# Nanobody variants against a DUF551 domain-containing protein

The target was a DUF551 domain-containing protein from the Patescibacteria group. Its site combined loops, short stretches of strand and a C-terminal helical region, with acidic side chains lying beside hydrophobic ones.

Target sequence: MIVPKINDWVAYRDRSDGPGKVVAVDKKKEMFTADFLTEPDYENPSVGSPERSGWLSFSEIEYIISEPKKIAELEKEYSNST

Starting nanobody (VHH): EVQLVESGGGLVQAGGSLRLSCAASGFTSSSSKMTWYRQAPGKEREWVAAIIAGVFENYADSVKGRFTISRDNSKNTVYLQMNSLKPEDTAVYYCNVGIRVEKGVFEHYWGQGTQVTVSS

Predicted structure:
């Protein structure tokens, strides 16, 4: 089971938006919240301001993004959106 | 003027491969999201794969492990490598790009589509 940390970038199952930057973690309930770069829009997808999720289960995390170059690009996009 | 041109579609046997291209022109800023969609006859358009912030790739469950999205920034082109094709993948494939026109404001553009037909 993947346990995220605050400020991790997570790939989350079944989201066409994202990845999500972790904002809060509840290890006891095995849940977290994150800011996702965009929400899905089937006809007119957009990338805009990050959107804070509700509480999400650890069990649906696919992986944590660890490559420094990818993290740098995600942080740049996050900063441009806030 | 923004233009998107899809290419690489065609007729292929089940189990085969195709590589679709989406060539973009008419803008000078990088987009944050480029997406492939598909629409089969009598069905609603569905998303297939997206590349977000140029570095994060995401896929619909129906194509995970078989399709790969990638981007060549030097050519302003996005690719969809489609392997292990099934008759169910038969559709018109469209690319979409979201272009930042102001902070927090994006416009979306669509190509005209390219036909993919997978025969058994």

All structures and binding outcomes here were computed, not measured. Residues are numbered sequentially along each chain, not by an antibody scheme. Each variant was built on and compared with the parent sequence, the best design up to that point.

## 1. F56I

Benchmarked against the parent sequence, the F56I variant ranked about equally for predicted binding. In CDR2, Phe56 had packed against target Ala11, Gly18, Pro19 and Ile65. The isoleucine variant could not be placed reliably, leaving the tie unexplained, and Phe56 stayed.

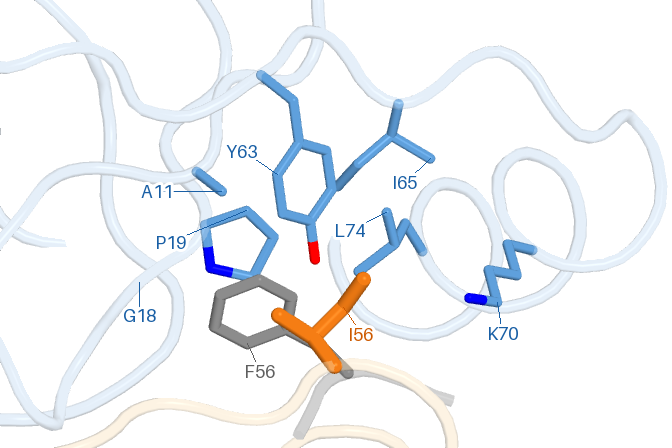
F56I near target Ala11, Gly18, Pro19 and Ile65, with the old side chain gray, the new one orange and target residues blue. These views use one predicted model apiece and draw its polar contacts as dashes; the text follows the consensus of the predictions, so the two can differ.

## 2. I52F and A53L

In this binder, I52F with A53L boosted predicted binding. In CDR2, Ile52 had rested on target Asp17 and Gly18, whereas Phe52 met Leu37, Thr38 and Glu77. Leu53 kept alanine's contact with target Glu77 and added Glu73. Binder Lys33 and Tyr37 also gained hydrogen bonds to the target backbone. The larger hydrophobic side chains may have filled the site better, though neither could be credited alone. Both were carried forward.

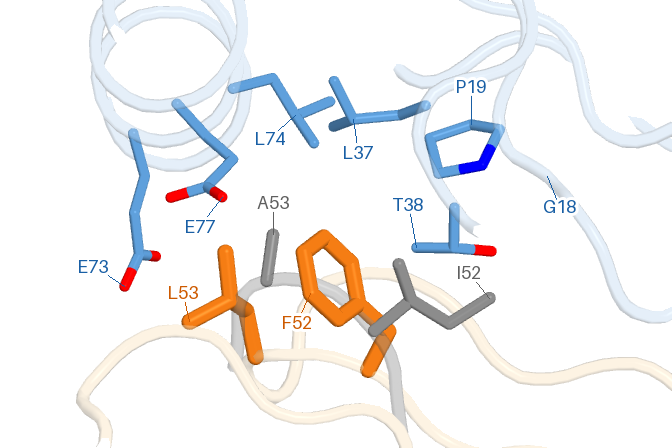
I52F and A53L near target Leu37, Thr38, Glu73 and Glu77.

## 3. V55W

The binder bearing V55W was predicted to stick to the target far better than the parent sequence. Val55, in CDR2, had touched target Lys70 and Leu74. Tryptophan kept these, reached Ile65 and hydrogen-bonded to Glu73, while binder Phe56 regained a contact with Ile65. The indole probably suited this spot by pairing a broad nonpolar face with an NH donor. Trp55 joined the parent sequence.

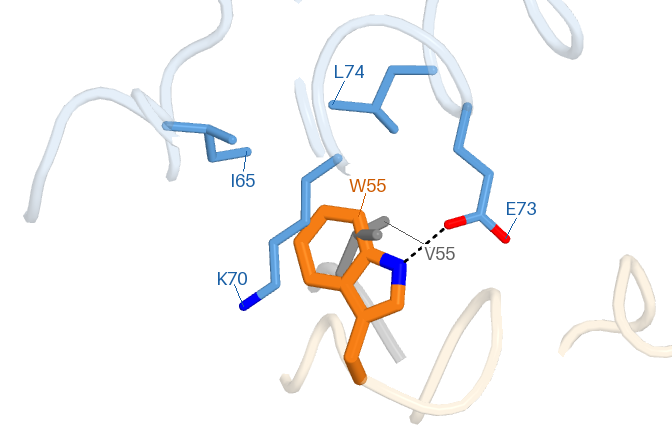
V55W near target Ile65, Lys70, Glu73 and Leu74.

## 4. F56L

F56L was evaluated next and gave a much looser predicted binder than the parent sequence. Leucine held on to target Pro19 but lost Ala11, Gly18 and Ile65. It apparently could not span the patch as the flat ring had, and was dropped.

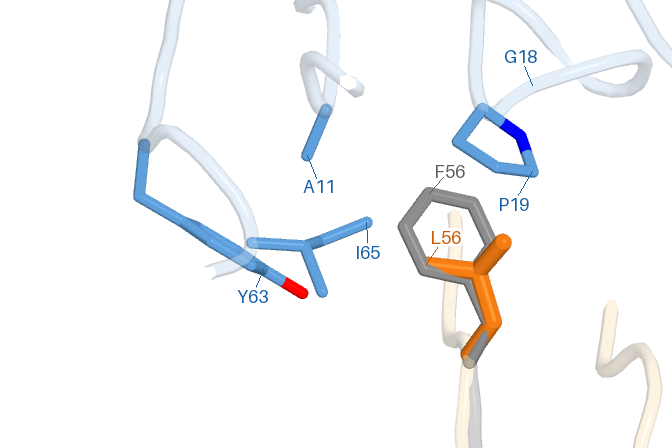
F56L near target Ala11, Gly18, Pro19 and Ile65.

## 5. L53M

The bottom line on L53M was poorer predicted binding. Leu53 had packed against target Glu73 and Glu77, but methionine reached only Glu73. A flexible, unbranched chain may have fitted the helix surface less snugly, and leucine remained.

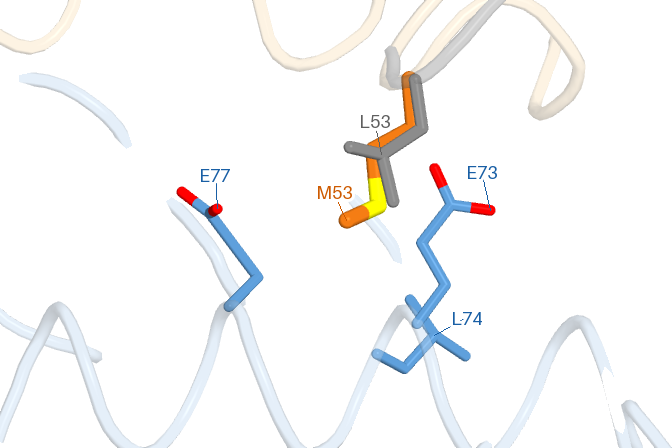
L53M near target Glu73, Leu74 and Glu77.

## 6. F106Y

Per the model, F106Y probably left recognition of the target intact. Either ring at this CDR3 position lay against target Glu39, and the added hydroxyl found no steady partner. Binder Arg100 lost its hydrogen bond to target Ser81 at no evident cost. The change was not adopted.

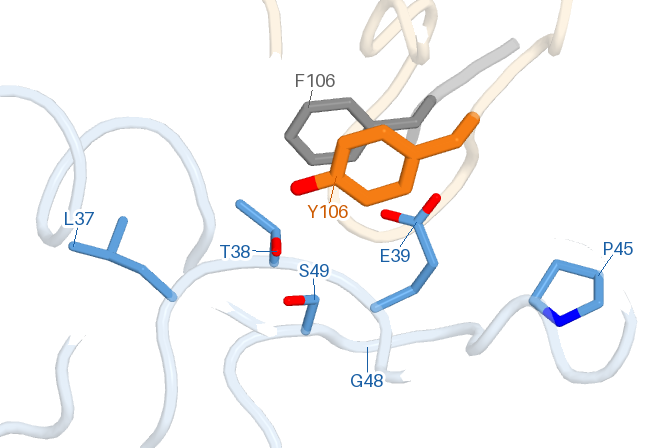
F106Y near target Thr38, Glu39 and Pro45.

## 7. L53Y

Against the parent sequence, the L53Y variant ranked lower for predicted binding. Tyrosine added target Leu37 and Leu74 to leucine's contacts. However, binder Phe52 lost Leu37, and binder Lys33 lost its packing on Thr38 and its hydrogen bond to the Glu39 backbone. The bulky ring seemed to gain contacts at its neighbors' expense, and was set aside.

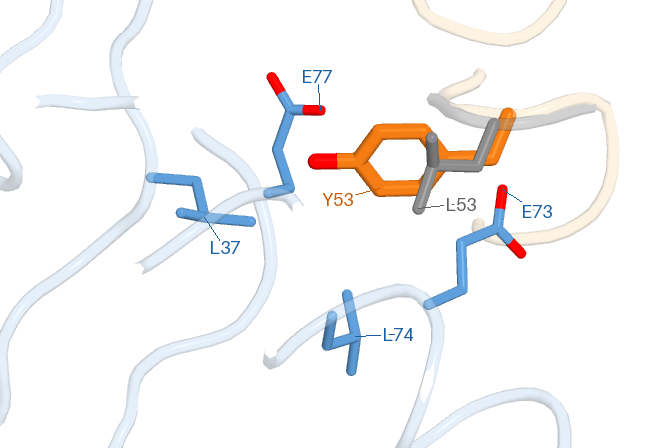
L53Y near target Leu37, Glu73, Leu74 and Glu77.

## 8. L53H

In this binder, L53H reduced predicted binding. Histidine hydrogen-bonded to target Glu73 but gave up Glu77. Binder Lys33 again lost Thr38 and Glu39, and binder Phe52 lost Thr38. The new polar bond apparently did not repay the disturbed packing, so Leu53 stayed.

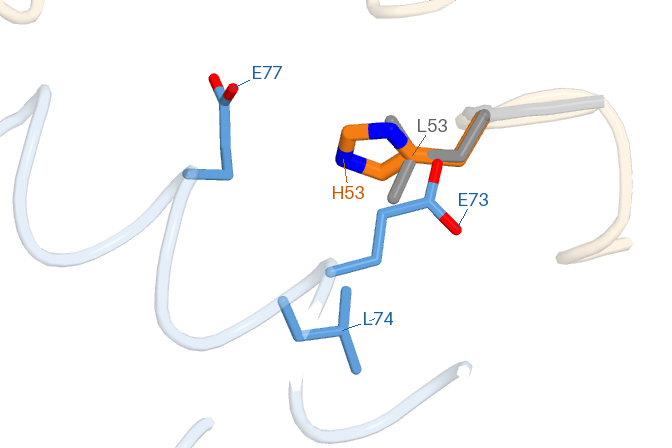
L53H near target Glu73, Leu74 and Glu77.

## 9. L53P

The L53P binder was predicted to hold the target far less well than the parent sequence. No dependable binding geometry emerged to compare with leucine's packing on target Glu73 and Glu77. Proline restricts the backbone and lacks an amide hydrogen, so it may have distorted CDR2. It was discarded.

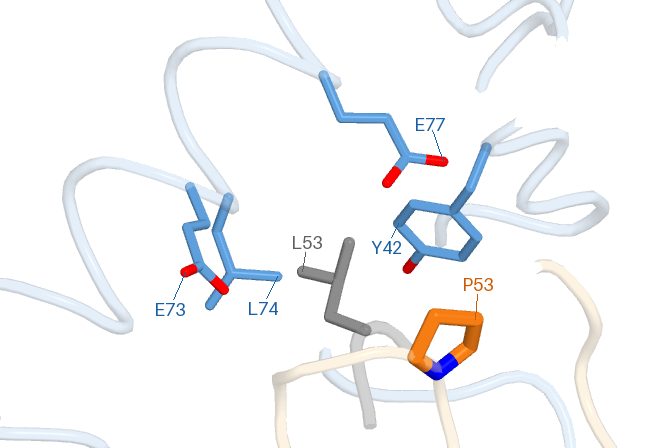
L53P near target Glu73, Leu74 and Glu77.

## 10. F52Q

Evaluation of F52Q gave a looser predicted binder than the parent sequence. In the parent, Phe52 lay against target Pro19, Leu37, Thr38 and Glu77. Glutamine traded all of this for a hydrogen bond to the Gly18 backbone, and binder Lys33 lost Thr38 and Glu39. This suggested that nonpolar bulk was worth more here, and Phe52 was retained.

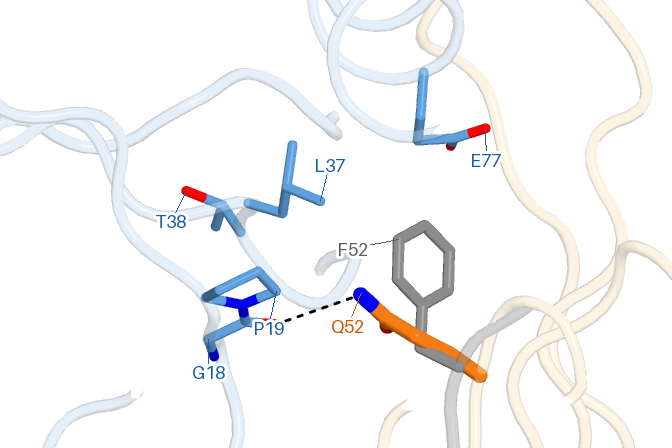
F52Q near target Gly18, Pro19, Leu37, Thr38 and Glu77.

## 11. Y59P and V105T

For Y59P with V105T, the bottom line was essentially unaffected predicted binding. CDR2 position 59 only grazed target Asp14 before and after, and CDR3 position 105 had no lasting contact either way, which probably explained the tolerance. A backbone hydrogen bond between binder Gly104 and target Gly48 disappeared. Neither change was kept.

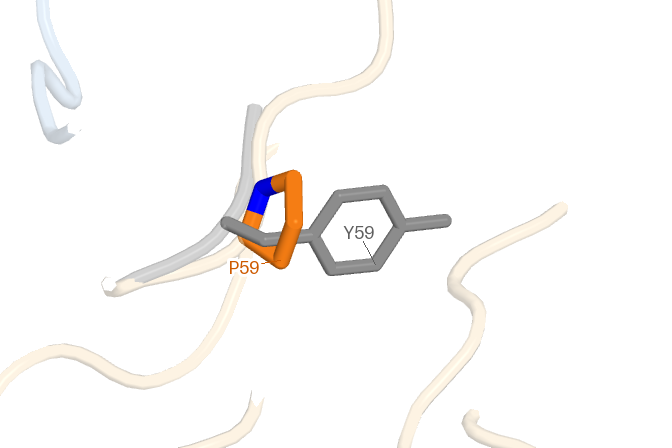
Y59P, with no target residue close enough to be drawn.

## 12. F56N

According to the model, F56N probably impaired recognition of the target. Of phenylalanine's partners, asparagine kept only target Pro19, and binder Asn58 lost its hold on target Arg15. A small polar amide seemed a poor match for this mostly nonpolar patch, and was not taken forward.

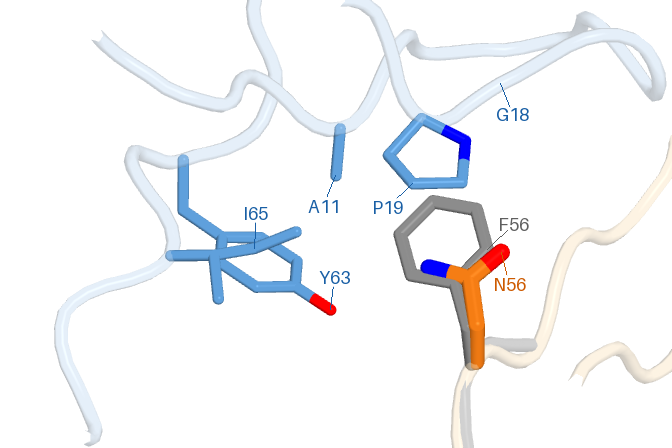
F56N near target Ala11, Gly18, Pro19 and Ile65.

## 13. S31N and F56L

Benchmarked against the parent sequence, the variant with S31N and F56L ranked lower for predicted binding. In CDR1, Asn31 merely brushed target Glu77, as serine had. Leu56 touched target Gly18 and Pro19 but missed Ala11 and Ile65. The earlier result for F56L alone made it the likelier cause, though why this drop was milder remained unclear. Both changes were dropped.

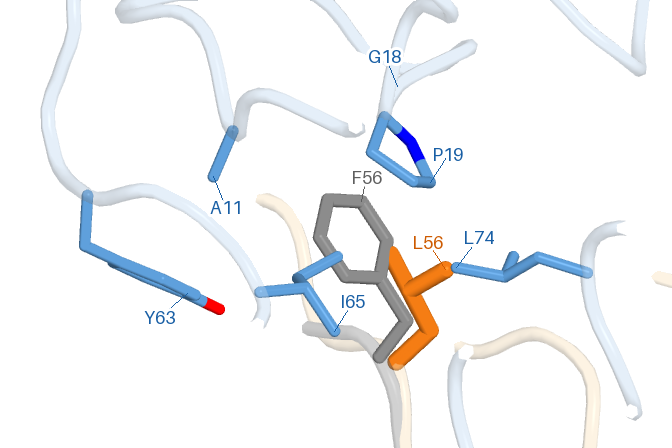
F56L, from the variant also carrying S31N, near target Ala11, Gly18, Pro19 and Ile65.

## 14. F52H and W55K

Together, F52H and W55K sharply reduced predicted binding. The pair removed Phe52 from the patch around target Leu37 and Trp55 from that around Ile65 and Leu74, and the resulting complex was too uncertain to read. Lost hydrophobic packing was a plausible cause, but the changes could not be separated. Neither was kept.

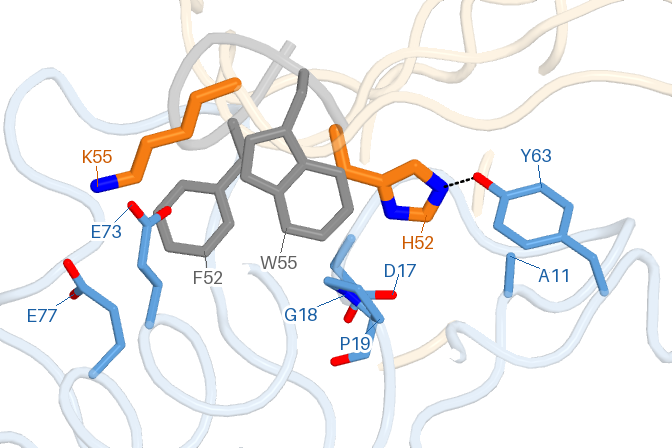
F52H and W55K near target Gly18, Pro19, Glu73 and Glu77.

## 15. L53S and R100E

The binder bearing L53S and R100E was expected to stick far worse than the parent sequence. Serine replaced leucine's packing with a hydrogen bond to target Glu73. In CDR3, Arg100 had formed a salt bridge with target Glu77 and a hydrogen bond with Ser81, whereas Glu100 made no stable contact. Lost packing, charge repulsion or both could have been responsible, and the parent sequence stood.

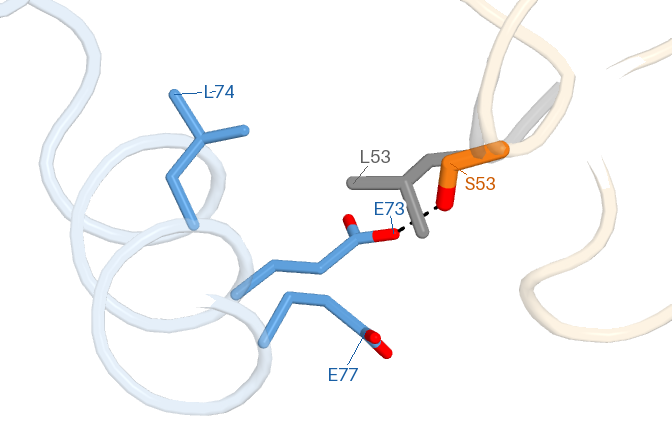
L53S, from the variant also carrying R100E, near target Glu73, Leu74 and Glu77.

## 16. N58Q

N58Q was evaluated and gave a tighter predicted binder than the parent sequence. Asn58, in CDR2, had packed on target Arg15 and hydrogen-bonded to its backbone. Glutamine instead bonded to the backbone of Ser16, Asp17 and Gly18, and packed against Ser16 and Gly18. Its extra methylene probably let the amide settle along this loop. Gln58 was carried forward.

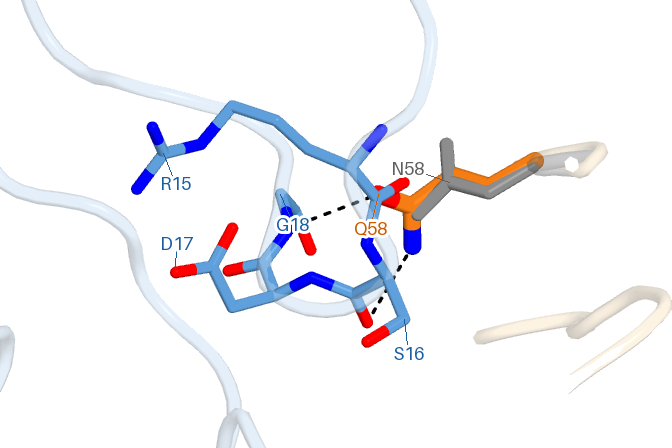
N58Q near target Arg15, Ser16, Asp17 and Gly18.

## 17. F56Y

For F56Y, the bottom line was poorer predicted binding. Tyrosine preserved the ring's contacts with target Ala11, Gly18, Pro19 and Ile65. However, binder Gln58 lost its packing on Ser16 and Gly18 and its bond to the Gly18 backbone, gaining one to the Tyr12 backbone. The hydroxyl may have displaced this neighbor, and Phe56 stayed.

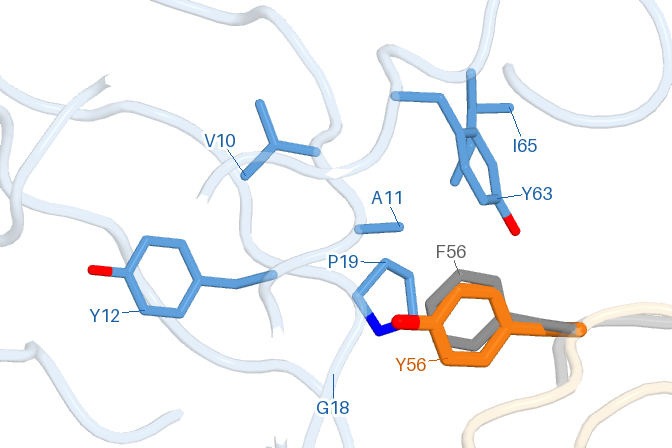
F56Y near target Ala11, Tyr12, Gly18, Pro19 and Ile65.

## 18. G104E

Per the model, G104E probably left recognition largely unchanged. Gly104, in CDR3, had only skimmed the target around Gly48 and Ser81. Glu104 made a backbone-to-backbone hydrogen bond with Gly48, while binder Arg100 lost its salt bridge with target Glu77. These effects may have offset each other, and the change was not adopted.

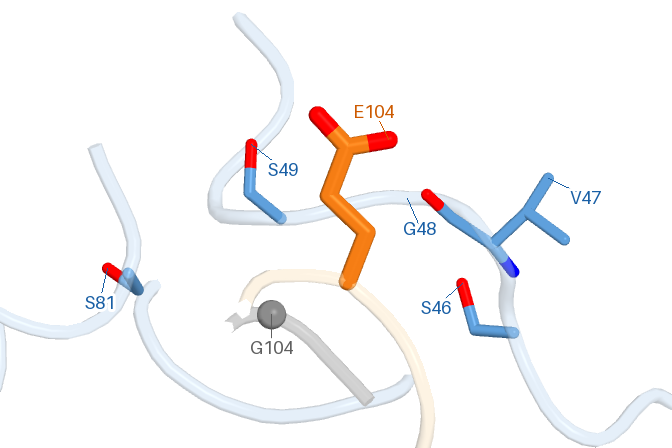
G104E near target Ser46, Gly48, Ser49 and Ser81.

## The best design and what the target wants

The best design carried I52F, A53L, V55W and N58Q. Its predicted binding was far better than that of the starting nanobody, and its interface was modelled with confidence.

Final sequence: EVQLVESGGGLVQAGGSLRLSCAASGFTSSSSKMTWYRQAPGKEREWVAAIFLGWFEQYADSVKGRFTISRDNSKNTVYLQMNSLKPEDTAVYYCNVGIRVEKGVFEHYWGQGTQVTVSS

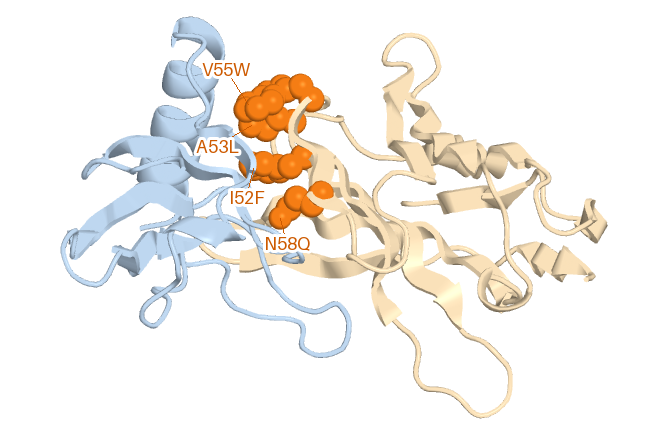
The final complex, with the target pale blue, the binder pale orange and side chains that differ from the start as orange spheres.

The predictions favored an interface carried by CDR2. They preferred phenylalanine at binder position 52, against target Pro19, Leu37 and Thr38, and leucine at 53, against Glu73 and Glu77. Tryptophan at 55 gave the largest predicted gain, covering target Ile65, Lys70 and Leu74 while hydrogen-bonding to Glu73. Position 56 did best with phenylalanine over target Ala11, Gly18, Pro19 and Ile65, although isoleucine tied in the starting design with uncertain geometry. Position 58 favored glutamine's longer amide, bonded to the target backbone from Ser16 to Gly18.

Around this core, binder Lys33 held target Thr38 and Glu39, and binder Arg100 paired with Glu77, though neither was changed alone. The changes tried at 59, 104, 105 and 106 made little difference. The predictions argued against proline at 53, against exchanging hydrophobic CDR2 side chains for polar ones, and against added bulk that disturbed a neighbor's contacts.